# Reading the interface of a minibinder for a SnoaL-like protein

Our target is a SnoaL-like domain-containing protein from Muriicola: METIEHVITLEKEALNQWSKANPLGYGIHAHKDQIYFDNLGAQDQIEGKEKIGEYVKETFAQLQPHNYELVGLKARQYGDVVILSYRYHPTMPDGSPSAQWAATVVYALIDSKWQLVHASWVMLKPPGMG

We start from this 86-residue minibinder: HLSAKDRRILSEQRYILRLARRRYLRLARQARQAERDYRSGSGGGLSPEELRERAESARASARSARAQYRKFLRHFREYLARVRAQ

The two are predicted to dock like this:
Amino acid sequence: METIEHVITLEKEALNQWSKANPLGYGIHAHKDQIYFDNLGAQDQIEGKEKIGEYVKETFAQLQPHNYELVGLKARQYGDVVILSYRYHPTMPDGSPSAQWAATVVYALIDSKWQLVHASWVMLKPPGMG
Amino acid sequence: HLSAKDRRILSEQRYILRLARRRYLRLARQARQAERDYRSGSGGGLSPEELRERAESARASARSARAQYRKFLRHFREYLARVRAQ
């Protein structure tokens, strides 16, 4: 309970940074050896916080401030690992929806700190399709 | 005449299409190279079976990326048609 709520708070902190158009902000809790994948710009898995940051800056260079809602958030704890699953529904300041994503993220307790070790992002809907 | 919201949505869709197309084309190039390596038998010390498996995997990835790109392109065309009919 307390651990799951803490990890959800960490993820929301990262998403809040992203939602303020800080492309590196999603990685604020990332482990140095994080693995990342998405179905939009990634050719394969991307390994390492630094390489992920370089990829994100280039690929999402047009990131703009927006609001968001997490839909269907589920969390499961397995010892020193917490898995979060949710859909990310952003809304632009003009009220229009942006692309909708499904995310699976994994945090692990490493060096007494919960750190993001894996993130997978799947675009489900491009903007404008409901 | 397009609304500001429609222009912003179309702009975002075009950007998404550029990323999806770039990913597809890069994976397609990788698939073509993997196929050449398999046919020639010269691919960085890999066995013939490993070369075949790499070529098959690369083709599958390119097909998946093409399908993703075509799906997003269809959504873009449908959205544009609706906006222009208003």

Let's look at the site. The binder's first helix runs from target loop residues D94 and S96, past T59, to the loop spanning N39 to Q43. Both binder helices meet the target stretch from M123 to M129, where a strand gives way to a proline-rich loop.

Every structure and outcome here is computed, not measured. Each trial makes one or more swaps in the best design so far, which we call the template.

## Trial 1: K5->R

Binder K5, early in the first helix, rests against target D94 and hydrogen-bonds to its backbone. With arginine, predicted affinity is about the same, and we keep the template. R5 touches target S96 instead, apparently an even trade.

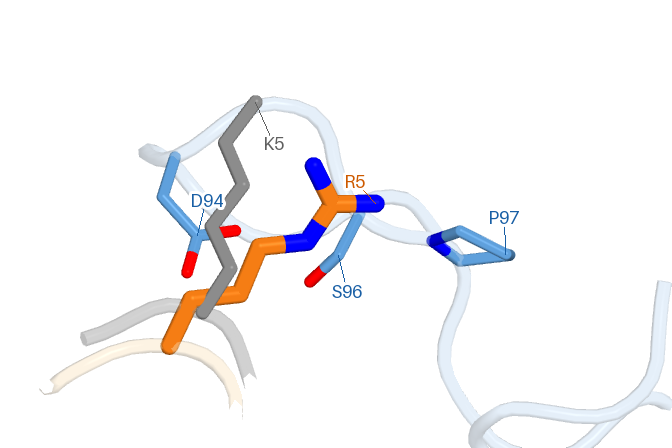
Here is K5->R, with the old side chain gray, the new one orange, and target D94, S96 and P97 blue. The close-ups each come from a single predicted structure, whose polar contacts are dashed; the description keeps to bonds found in a majority of the models.

## Trial 2: Y15->Q

Binder Y15 hydrogen-bonds to the backbone of target T59 and leans on Q62. Glutamine is predicted to diminish binding, so tyrosine stays. Q15 preserves the hydrogen bond but loses Q62, and binder R23 and Q30 lose hydrogen bonds farther along. The ring probably offers packing that a polar group alone cannot replace.

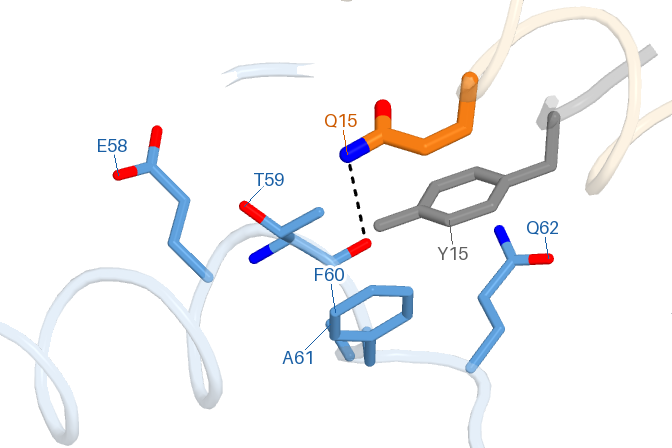
Y15->Q is shown beside target E58 through Q62.

## Trial 3: L19->N

Midway along the first helix, binder L19 meets target L40. Asparagine is predicted to diminish binding sharply, and we discard it. The variant cannot be placed reliably on the target, so we have no new contacts to read. A likely explanation is that a polar amide makes a poor partner for leucine.

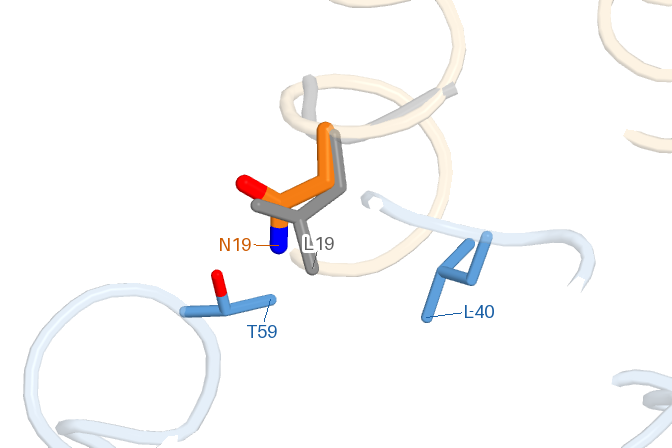
L19->N is overlaid on the template's pose near target L40 and T59.

## Trial 4: R8->L/F72->Y

Binder R8 forms a salt bridge with target D94, while F72, on the second helix, lies against target M123 and P126. Predicted affinity decreases steeply, and the template stands. No dependable pose emerges. Leucine cannot form the salt bridge, and tyrosine brings a hydroxyl to a nonpolar patch; either or both could be responsible.

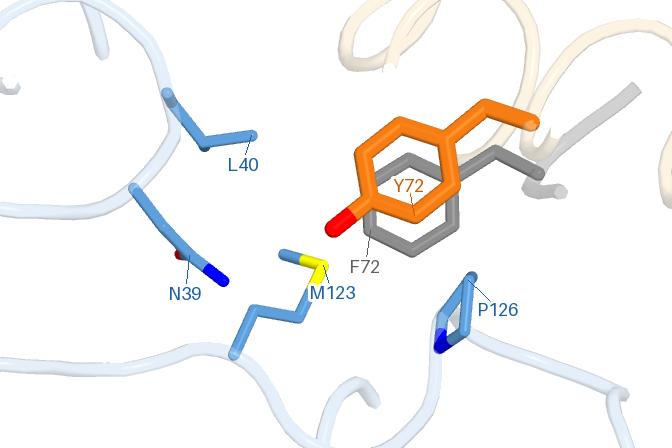
F72->Y appears with target N39, L40, M123 and P126.

## Trial 5: Y79->W

Late in the second helix, binder Y79 covers target G128. Tryptophan leaves predicted binding essentially unchanged and is not carried forward. W79 covers the same glycine, suggesting that either aromatic ring serves here.

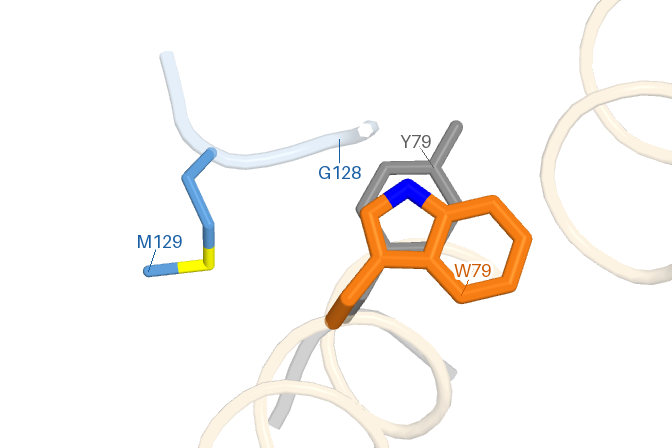
We see Y79->W next to target G128 and M129.

## Trial 6: I9->R/E78->D

Binder I9 sits against target S96 and P127, and binder E78 just grazes M129. Together, the swaps are predicted to diminish binding greatly, so we take neither. The pose is too uncertain to interpret. Putting a charge where isoleucine meets proline may be costly, but we cannot separate that from shortening E78.

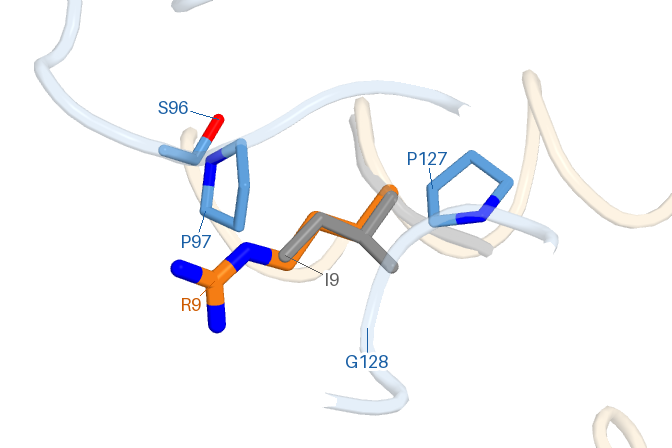
I9->R is superimposed on the template's pose beside target S96, P97, P127 and G128.

## Trial 7: K5->R/I16->F

Binder K5 contacts target D94, and binder I16 nestles against M123 and P127. With both replaced, predicted affinity decreases markedly, and we stay with the template. R5 again moves to S96, while F16 adds target L40 and F60. Binder R23 and Q30 lose their hydrogen bonds to target A42 and Q43.

Since K5->R alone is neutral, suspicion falls on phenylalanine, whose bulk may shift the helix. Notice that touching more residues need not mean fitting better.

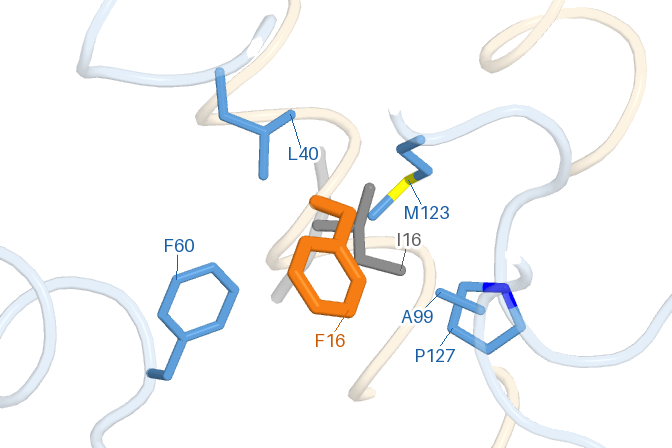
I16->F is drawn among target L40, F60, A99, M123 and P127.

## Trial 8: A20->T

Binder A20 scarcely reaches target L40. Threonine is predicted to boost binding, and this design becomes the template. T20 now sits against L40; elsewhere, binder I9 gains target G128 and binder Y15 loses Q62. The slightly larger side chain plausibly fills a gap beside the leucine.

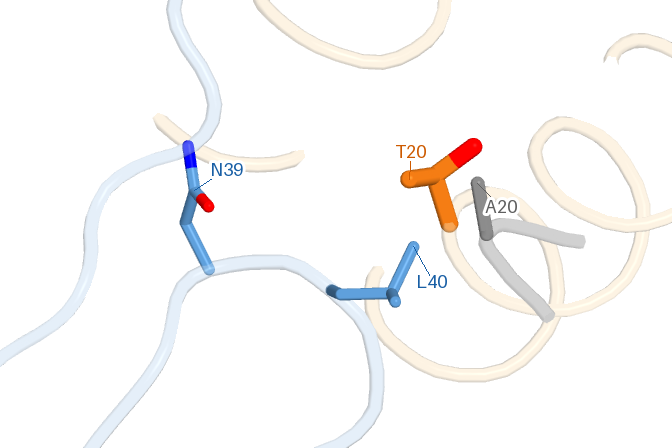
A20->T is shown facing target N39 and L40.

## Trial 9: R26->N

Binder R26 lies along target Q43. With asparagine, predicted affinity holds roughly steady, and we retain arginine. N26 still reaches Q43, so this contact seems to need neither a long side chain nor a positive charge.

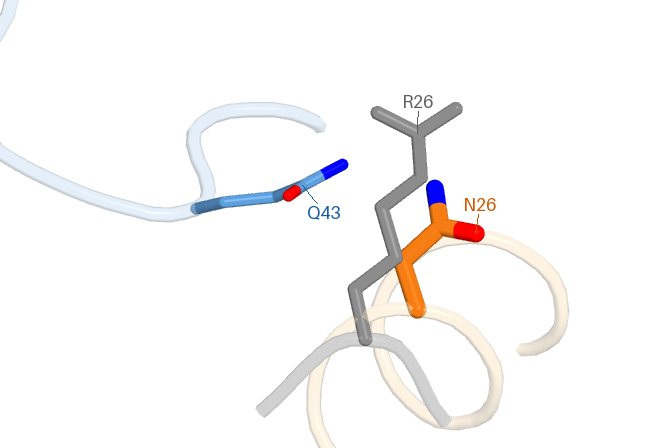
R26->N appears alongside target Q43.

## Trial 10: Y15->M/K71->Q

Binder Y15 hydrogen-bonds to the target's T59 backbone, and K71, on the second helix, brushes target L124. The pair brings a large decrease in predicted affinity and is dropped. M15 only skims E58 and T59, Q71 has no lasting contact, and binder R23 loses N39 and A42. Losing tyrosine's ring and hydroxyl would fit trial 2, although the lysine swap may contribute.

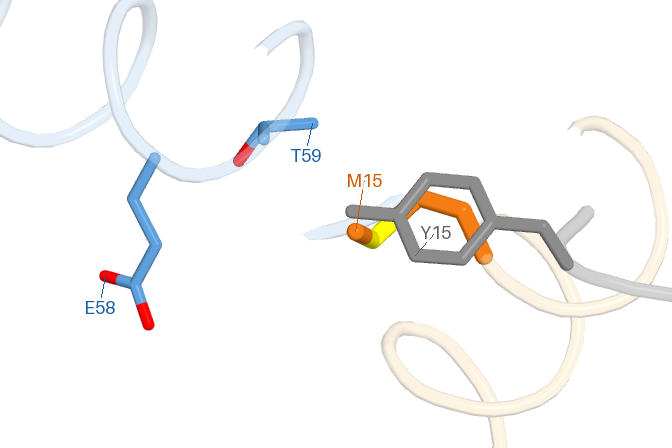
This view shows Y15->M with target E58 and T59.

## Trial 11: E12->D

Binder E12 rests on target P127. Shortening it to aspartate makes little difference to predicted binding, so the template is unchanged. D12 makes only glancing contact with target Q62 and P127, which suggests that glutamate's packing contributes little.

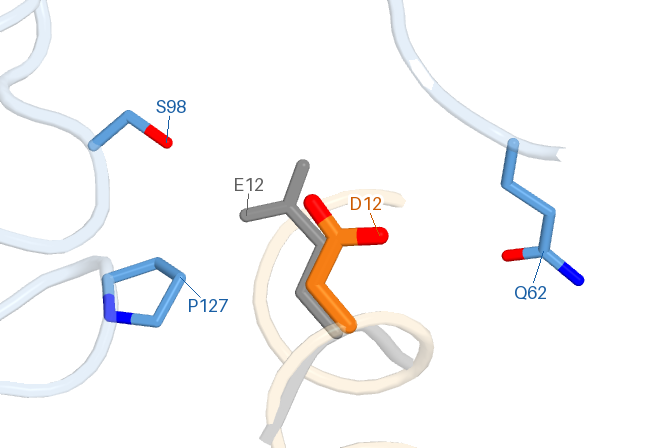
E12->D is pictured with target Q62, S98 and P127.

## Trial 12: H75->Y

On the second helix, binder H75 touches target P126 and M129. With tyrosine, predicted affinity increases, and Y75 joins T20 in the template. It keeps both partners, while binder Q13 and I16 gain P126 and binder R8 gains M92. Aromatic rings pair well with proline and methionine, and the larger ring may help seat this loop between the helices.

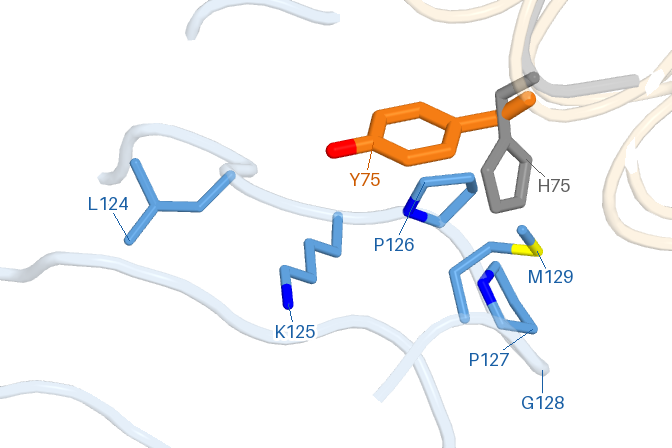
H75->Y is shown along target L124 through M129.

## Trial 13: Q13->V

Binder Q13 touches target P126 and hydrogen-bonds to the backbone of P127. Valine is predicted to diminish binding severely, and glutamine stays. V13 contacts P127, but its side chain cannot hydrogen-bond, and binder I16 also loses P126. We can infer that glutamine helps pin the loop in place.

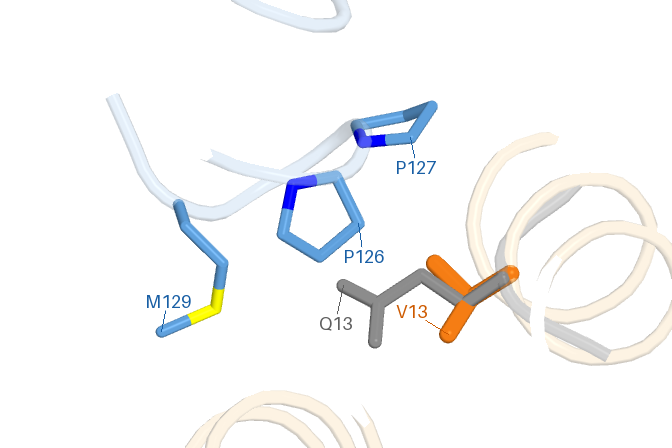
We see Q13->V beside target P126, P127 and M129.

## Trial 14: K5->R/R82->Y

In this template, binder K5 lies against target D94 and S96, and binder R82 lightly touches G128 and M129. Predicted affinity decreases, so neither swap is kept. R5 hydrogen-bonds to the D94 backbone, while Y82 merely brushes M129. Binder K71 loses a hydrogen bond to the target's L124 backbone, and binder E78 loses M129. Those second-helix losses point toward R82->Y, though it is not tested alone.

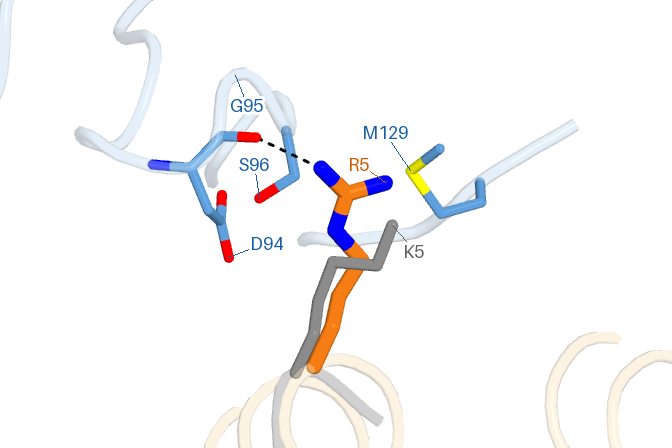
K5->R is drawn with target D94, G95, S96 and M129.

## Trial 15: I16->V

Binder I16 now contacts target L40, M123, P126 and P127. Trimming it to valine leaves predicted affinity about level, and we keep isoleucine. V16 holds L40 and M123 but gives up the prolines. Taken with trial 7, this suggests that the position tolerates a little less bulk more readily than a large ring.

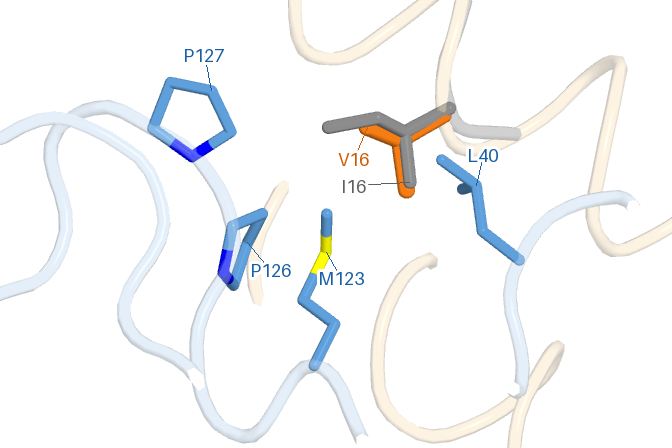
I16->V appears amid target L40, M123, P126 and P127.

## Trial 16: K5->R/Q68->D

Binder K5 rests on target D94 and S96, while Q68, on the second helix, has only faint contact with target N39 and M123. The pair is predicted to boost binding, and both enter the template. R5 keeps S96 and makes a salt bridge and a backbone hydrogen bond with D94. D68 hardly reaches N39, but binder K71 gains a hydrogen bond to the M123 backbone, and Y75 gains target K125.

Aspartate might orient K71, one turn away, though its own target contacts do not explain the gain. K5->R alone is neutral in the starting design, so we credit the pair.

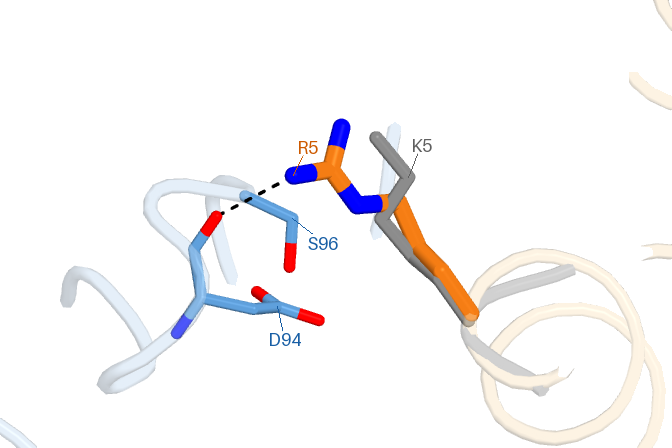
Here K5->R is shown with target D94 and S96.

## The design with K5->R/A20->T/Q68->D/H75->Y

This template is our best design, with a large increase in predicted affinity over the start and a confidently modelled interface: HLSARDRRILSEQRYILRLTRRRYLRLARQARQAERDYRSGSGGGLSPEELRERAESARASARSARADYRKFLRYFREYLARVRAQ

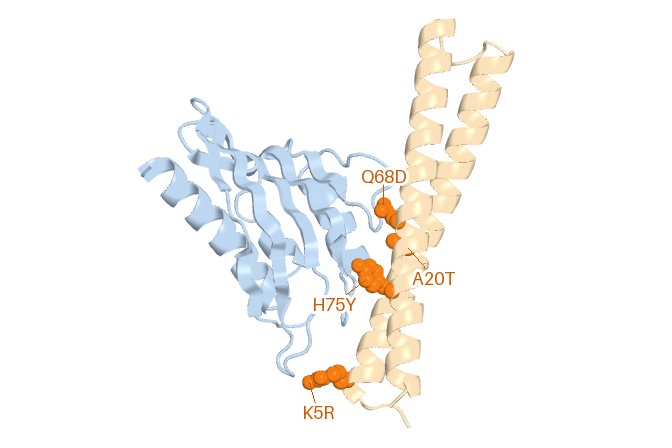
The whole complex shows the target in pale blue and the binder in pale orange, with side chains changed from the start as orange spheres.

So what does this target want? At the centre, the predictions favor modestly sized side chains with nonpolar surface against target L40 and M123: isoleucine or valine at binder position 16, leucine at 19 and threonine at 20. Along target M123 to M129, they favor the binder's aromatic F72, Y75 and Y79, with the clearest evidence for Y75.

Around that core, they favor hydrogen bonds to the target's backbone, notably from binder Q13 to P127 and from Y15 to T59, where the ring also seems to matter. In the best model, binder R23 and K71 add further backbone bonds, and R5 and R8 pair with target D94, although R5 shows a benefit only alongside D68. Binder positions 12, 26 and 79 tolerate the swaps tried.

The predictions argue against a polar amide at binder position 19, removing the ring at 15, or giving up the hydrogen bond at 13, and probably against a bulky ring at 16. Warnings about R8->L, I9->R, K71->Q, F72->Y, E78->D and R82->Y are less certain, because each appears only in a pair.